Mutations in a nanobody directed at a fungal DUF423 protein

The target is a DUF423-domain-containing protein from Fungi.

Target sequence: MDRETFWKIGASYGAAAVALGAFGAHGLKRHINDPARIANWNTAAHYQLIHAVVVLVAGDHPVAASLLTAGMTMFSGSIYALTLDPARFRFMGPITPLGGLLMIAGWVTLAFSKSGNATRAMRL

Starting nanobody, numbered sequentially along the chain: QVQLQESGGGLVQAGGSLRLSCAASGSTSGIKFMGWYRQAPGKQRELVAAIDNEGTAYYANSVKGRFTISRDNAANTVYLQMNSLKPEDTAVYYCNVSVPPFAGYLISYWGQGTQVTVSS

Backbone model:
């Protein structure tokens, strides 16, 4: 994937994270009274937003951007599914920590990489 | 790892009372929620009551006013006082604790379950 593709992914995932976070704050508790499930939804939206920002600016680091994209999709996506229907999506339980490990690997990849355009952003 | 020890279930007549207890041991630091779920035959498991580490209680609509949850943080023990029991309260009651492992999301540990049977 190229830089333009990661820019679009990051922006799209960011917009989705804001919408899902708003749903967690205002809509979800009309359907779910379990406070642990609501807390998990909000964590998933928060992590998705943070990592979407990183993907948005990590175009010079395609391995890291891919790991972060896959990781946040697995982490937050599995939590959303498990929150909406825990019985049906019980099989996704192990996907959540695997997504977390992919996100960690993406951050580690960035830590060992040379800085890219994100760190050289134009300043006056 | 968290281990849960439940007690207090049994057979009771309608209108009666039971008190469930659940003690958590092991890696008990950071428990965010403690609570009780129930599962009747042929139905999905449902939340009965939960209480957070600050004492805020959450109840299913079907048990509000009849059940009271409480928590002893020093003993890592949660209690469910069940009053005015009805036959529809008959289920296996499971103790649950929710803890964050890493990354801040919560995972659940479950007790073995205790049978509560309410006869008419």
């Amino acid at each position: 994937m190229d830089r333009e593709t990661f820019w679009k992914i990051g922006a799209s995932y960011g917009a989705a994270a804001v919408a899902l976070g708003a749903f967690g704050a205002h809509g979800l508790k009309r359907h779910i009274n379990d406070p642990a499930r609501i807390a998990n939804w909000n964590t998933a939206a928060h992590y998705q937003l943070i990592h979407a920002v990183v993907v948005l600016v990590a175009g010079d680091h395609p391995v890291a951007a891919s790991l972060l994209t896959a990781g946040m999709t697995m982490f937050s996506g599995s939590i959303y599914a498990l929150t909406l229907d825990p019985a049906r999506f019980r099989f996704m339980g192990p996907i959540t920590p695997l997504g977390g490990l992919l996100m960690i690997a993406g951050w580690v990849t960035l830590a060992f990489s040379k800085s890219g355009n994100a760190t050289r952003a134009m300043r006056l | 790892q968290v281990q849960l020890q439940e007690s207090g279930g049994g057979l009771v007549q309608a209108g009666g009372s039971l008190r469930l207890s659940c003690a958590a041991s092991g890696s008990t630091s950071g428990i965010k929620f403690m609570g009780w779920y129930r599962q009747a035959p042929g139905k999905q498991r449902e939340l009965v009551a939960a209480i957070d580490n600050e004492g805020t209680a959450y109840y299913a609509n079907s048990v509000k006013g009849r059940f009271t949850i409480s928590r002893d943080n020093a003993a890592n023990t949660v209690y469910l006082q069940m009053n005015s029991l009805k036959p529809e309260d008959t289920a296996v009651y499971y103790c649950n604790v929710s803890v964050p492992p890493f990354a801040g999301y919560l995972i659940s540990y479950w007790g073995q379950g205790t049978q509560v049977t309410v006869s008419s």

All structures and binding outcomes here are computed predictions, with no experimental measurement behind them.

Mutant 1. Mutating leucine 106 to isoleucine in CDR3 of the starting nanobody, the first template, is predicted to shift binding unfavorably. Like leucine, isoleucine rests against the target's Ala36 and Asn40 and keeps a backbone hydrogen bond to Asn40. Nearby, however, the binder's Ala103 loses its backbone hydrogen bond to target Tyr47. Branching closer to the main chain may disturb the way the loop sits, and the template keeps Leu106.

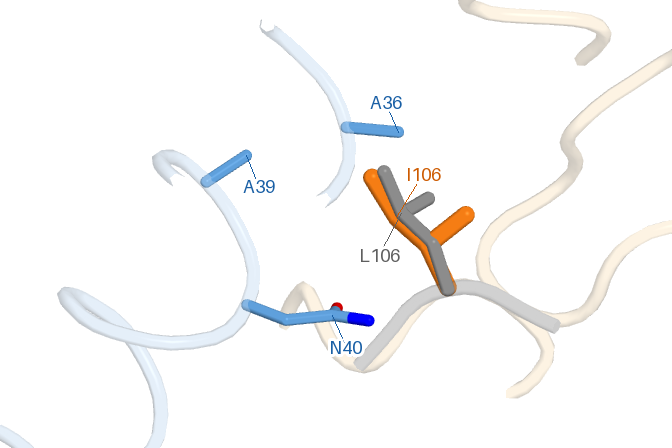
Leucine 106 to isoleucine beside Ala36, Ala39 and Asn40, with the old side chain gray, the new one orange and the target's residues blue. Only one of the repeated predictions is pictured each time, with dashes for its possible hydrogen bonds; some don't hold up in repeat predictions, and the text doesn't count them.

Mutant 2. Relative to the template, leucine 106 to phenylalanine weakens the modelled association. The ring keeps the contacts with target Asn40 but lies against Ala39 in place of Ala36. The binder's Gly104 gains a backbone hydrogen bond to target Thr43, while its framework Tyr37 stops packing against Asp34. The larger side chain seems to reseat the binder without improving the fit, and it is set aside.

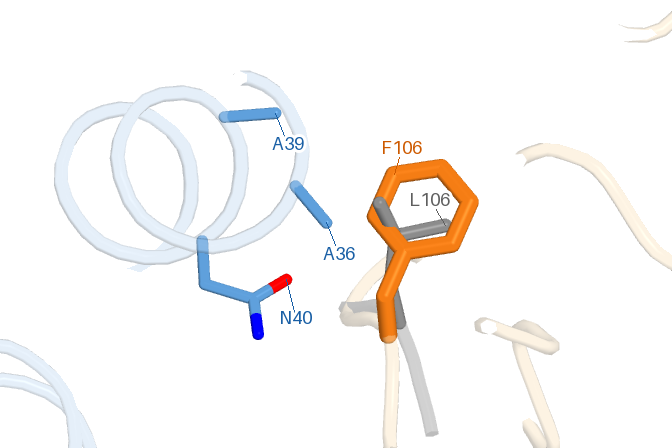
Leucine 106 to phenylalanine, with target Ala36, Ala39 and Asn40.

Mutant 3. With tyrosine 58 changed to threonine in CDR2, the binder is expected to hold the target about as tightly as the template does. Both residues touch target Pro35, although framework Leu47 loses contact with target Asp34 in the mutant. An aromatic ring is apparently not essential for covering this proline. Since nothing is gained, Tyr58 stays.

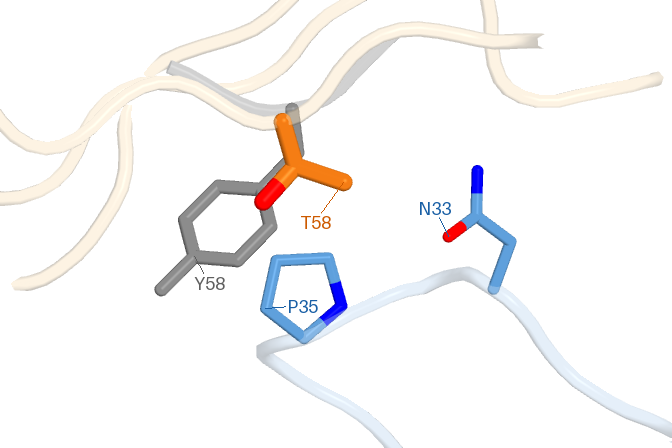
Tyrosine 58 to threonine, with target Asn33 and Pro35.

Mutant 4. Placed in the template, alanine 103 to leucine shifts predicted binding favorably. This CDR3 residue keeps its backbone hydrogen bond to target Tyr47 and its contact with Phe75, and it trades packing against Tyr47 for packing against Gly100. Glycine has no side chain and leaves an open patch on a helix, which leucine probably fills better than alanine can. Although the binder's Leu47 slips away from target Asp34, this mutant becomes the template.

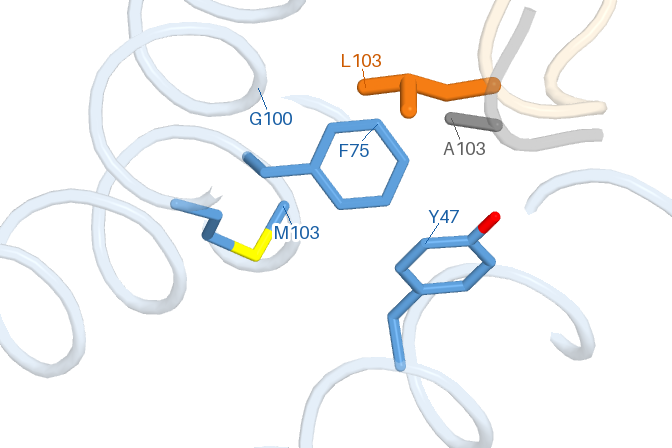
Alanine 103 to leucine, with target Tyr47, Phe75, Gly100 and Met103.

Mutant 5. Compared with the new template, valine 99 to isoleucine does not appreciably alter the computed association. Neither side chain at this CDR3 position makes lasting contact with the target, so the added carbon presumably has nothing to engage. Val99 is retained.

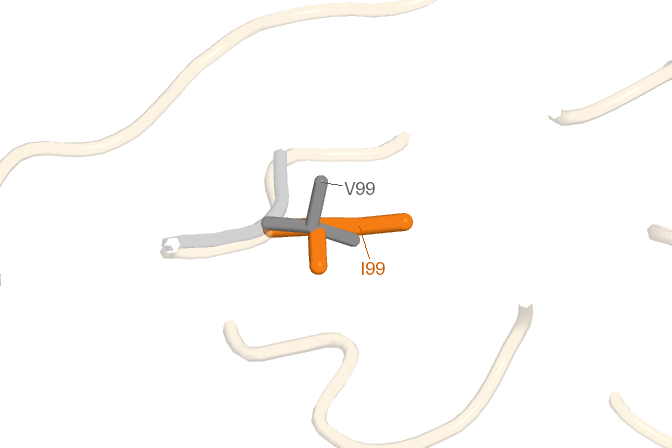
Valine 99 to isoleucine, with no target residue near enough to draw.

Mutant 6. After mutation of leucine 106 to asparagine, the binder is predicted to bind much less tightly. Asparagine preserves the backbone hydrogen bond to target Asn40 and adds one through its side chain, but the packing against Ala36 and Asn40 disappears. An amide bonds to water just as readily, so the new bond is probably poor compensation for the lost nonpolar contact. The template is unchanged.

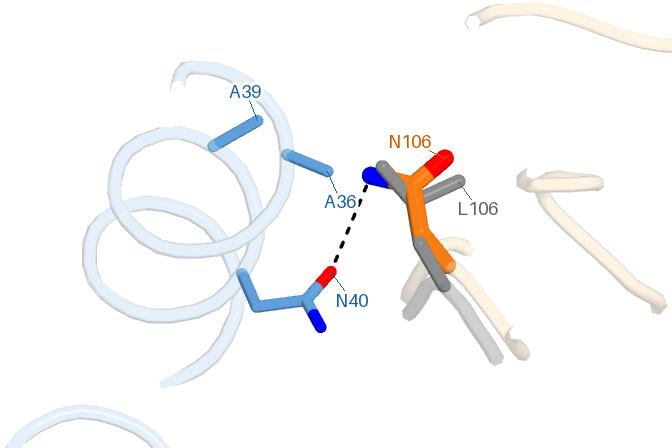
Leucine 106 to asparagine, with target Ala36, Ala39 and Asn40.

Mutant 7. Introducing tyrosine 105 to leucine in CDR3 shifts modelled binding sharply for the worse. Tyrosine spans the target's Phe75, Ile79 and Thr96. Leucine still meets Phe75 and Ile79 but gives up Thr96 for Asn40 and Thr43, and the binder's Leu103 comes away from target Gly100. Hydrophobic character alone appears insufficient here, and the length and flat face of the ring may be what count. Tyr105 remains.

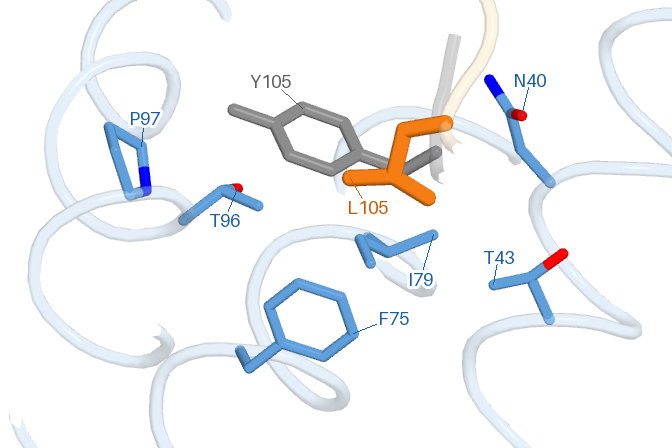
Tyrosine 105 to leucine, with target Asn40, Thr43, Phe75, Ile79, Thr96 and Pro97.

Mutant 8. Relative to the template, tyrosine 105 to lysine weakens the predicted association. Lysine lies along target Asn40 and Ile79, leaving both Phe75 and Thr96. Elsewhere, the binder's Tyr59 gains a backbone hydrogen bond to target Asn33, and its Leu47 moves from Asn33 to Asp34. A flexible, charged chain is likely a poor substitute for a ring on this largely nonpolar patch, though the contacts do not clearly show why it costs less than leucine. The mutation is dropped.

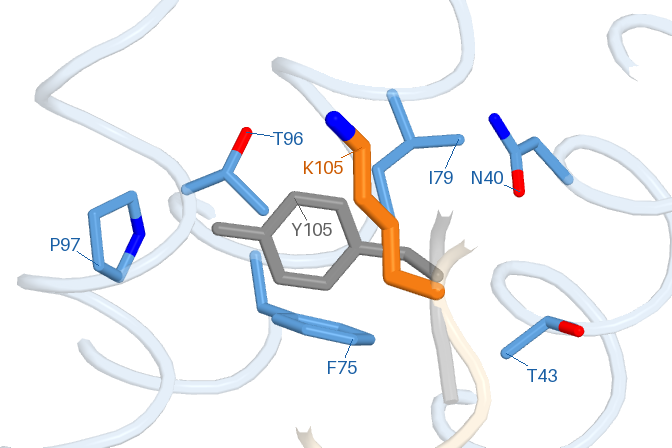
Tyrosine 105 to lysine, with target Asn40, Thr43, Phe75, Ile79, Thr96 and Pro97.

Mutant 9. Following mutation of serine 98 to arginine in CDR3, the binder is expected to grip the target more tightly. Serine only grazes target Ala36, whereas arginine packs against it and reaches Asp34 to form a salt bridge. The long side chain offers both a hydrocarbon stem and a positive tip, which plausibly outweigh the lost contact between the binder's Ala50 and target Pro35. Arg98 joins Leu103 in the template.

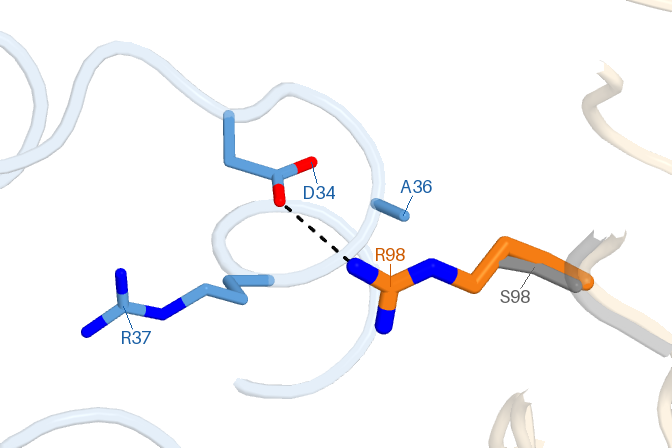
Serine 98 to arginine, with target Asp34, Ala36 and Arg37.

Mutant 10. When placed in this template, proline 101 to threonine moves computed binding in a favorable direction. Neither residue touches the target consistently, so the contacts do not explain the gain. One possibility is that removing proline's constraint on the backbone lets CDR3 settle more comfortably. Thr101 is carried forward.

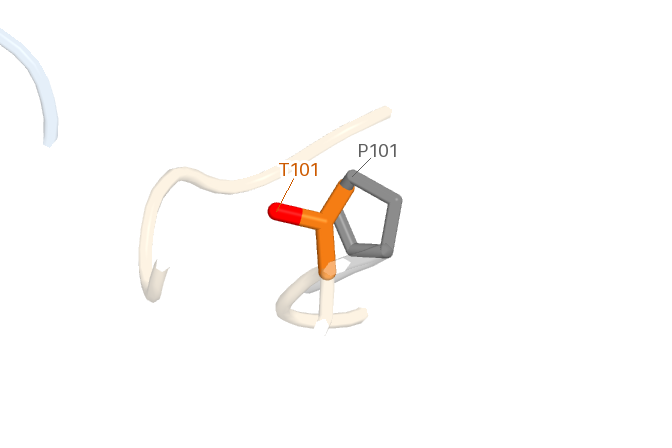
Proline 101 to threonine, with no target residue within drawing range.

Mutant 11. Against the updated template, leucine 103 to phenylalanine leaves the predicted association essentially unaltered. The ring keeps the backbone hydrogen bond to target Tyr47 and the contacts with Phe75 and Gly100, and extends to Pro97, Leu101 and Ile104. Touching more of the target brings no evident benefit, which suggests that leucine already supplies the useful bulk. Leu103 stays.

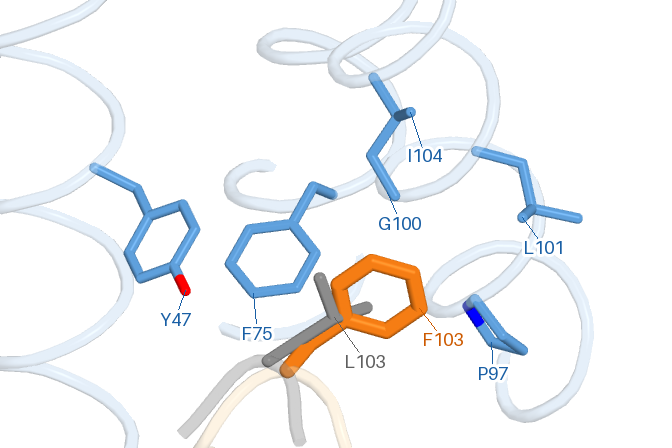
Leucine 103 to phenylalanine, with target Tyr47, Phe75, Pro97, Gly100, Leu101 and Ile104.

Mutant 12. With leucine 106 changed to threonine, the binder is modelled to bind less tightly. Like asparagine, threonine keeps the backbone hydrogen bond to target Asn40 and adds a side-chain bond, while giving up the packing against Ala36 and Asn40. Taken with the earlier substitutions, this suggests that the site rewards both leucine's nonpolar surface and its particular shape. The template keeps Leu106.

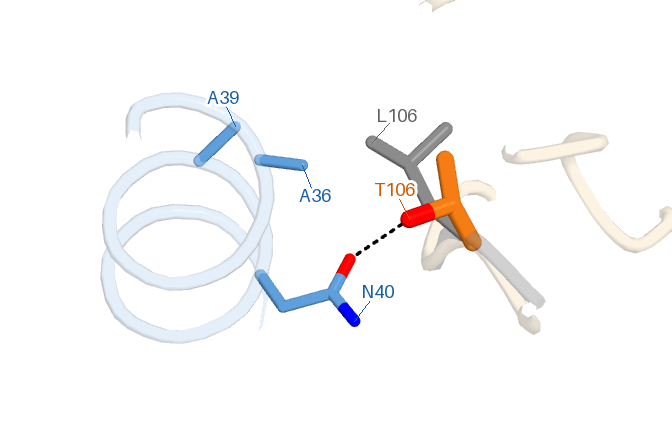
Leucine 106 to threonine, with target Ala36, Ala39 and Asn40.

Mutant 13. Tyrosine 105 to leucine, now placed in the template bearing Arg98 and Thr101, shifts predicted binding very unfavorably. Leucine again exchanges target Thr96 for Asn40 and Thr43. The binder's Leu103 moves from target Gly100 to Tyr47, and its Leu106 no longer packs against Asn40. The tyrosine therefore seems to help position its neighbors as well as making its own contacts, and it is retained.

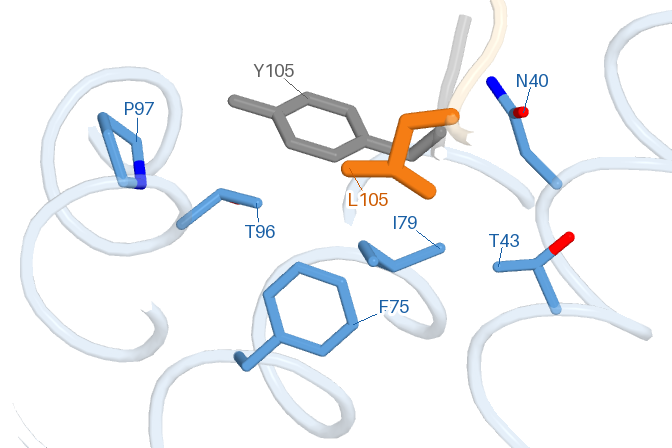
Tyrosine 105 to leucine in the later template, with target Asn40, Thr43, Phe75, Ile79, Thr96 and Pro97.

Mutant 14. Relative to the template, phenylalanine 102 to leucine in CDR3 makes little difference to the computed association. Phenylalanine leans on target Ile104, while leucine finds no stable partner, and the binder's Leu103 also loses target Gly100. These contacts appear dispensable in this setting, so the Gly100 contact alone may not account for the benefit of Leu103. Phe102 is kept.

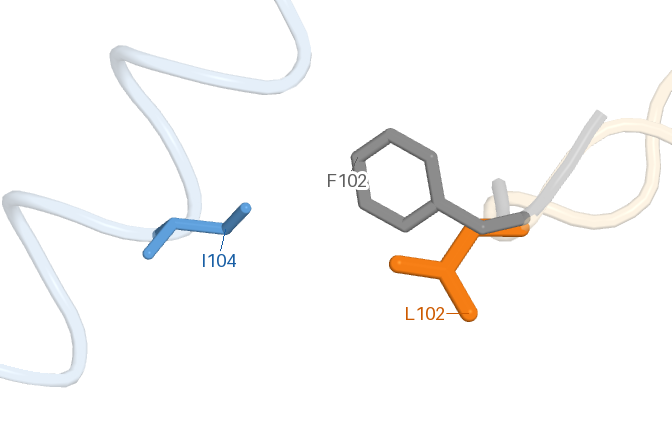
Phenylalanine 102 to leucine, with target Ile104.

Mutant 15. Following mutation of arginine 98 to methionine, the binder is predicted to hold the target less tightly. Methionine still packs against target Ala36 but has no charge to pair with Asp34. Because the packing survives while the salt bridge is lost, the comparison points to the charge pair as an important part of arginine's advantage. Arg98 remains.

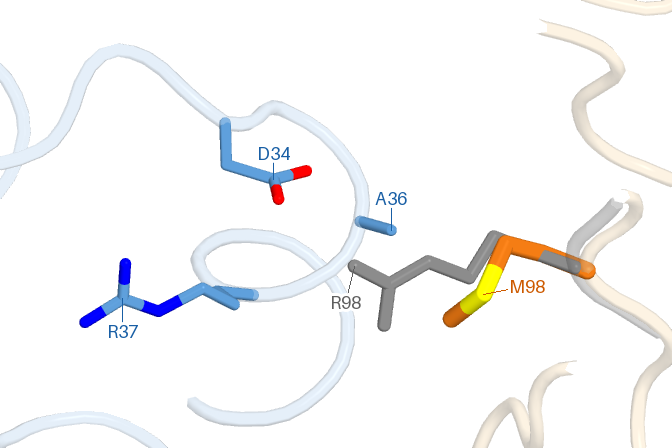
Arginine 98 to methionine, with target Asp34, Ala36 and Arg37.

The best design is mutant 10, which combines serine 98 to arginine, proline 101 to threonine and alanine 103 to leucine. It is predicted to bind far better than the starting nanobody, and its interface is modelled with confidence.

Final sequence: QVQLQESGGGLVQAGGSLRLSCAASGSTSGIKFMGWYRQAPGKQRELVAAIDNEGTAYYANSVKGRFTISRDNAANTVYLQMNSLKPEDTAVYYCNVRVPTFLGYLISYWGQGTQVTVSS

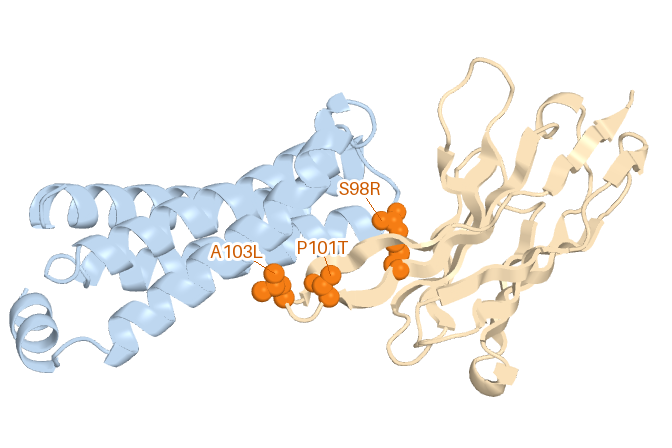
The final complex, with the target pale blue, the binder pale orange and the side chains that differ from the start as orange spheres.

The predictions favor a binder whose CDR3 lays well-fitted, largely nonpolar side chains on the target's helices and places a positive charge beside its Asp34. They favor arginine at binder position 98 for that salt bridge, tyrosine at 105 across target Phe75, Ile79 and Thr96, and leucine at 106 against Ala36 and Asn40. Position 103 suits a large hydrophobic residue, leucine or phenylalanine, beside target Phe75 and Gly100, with its backbone bonded to Tyr47. Threonine is preferred to proline at 101, despite having no steady contact. The binder's Phe33, Tyr37 and Leu47 cover the target from Asn33 to Ala36 but are untested by mutation, while positions 58, 99 and 102 tolerate the substitutions tried. The changes that the predictions advise against are removing the ring at 105, removing the charge at 98, and giving 106 a polar or differently shaped side chain, even one that brings an extra hydrogen bond.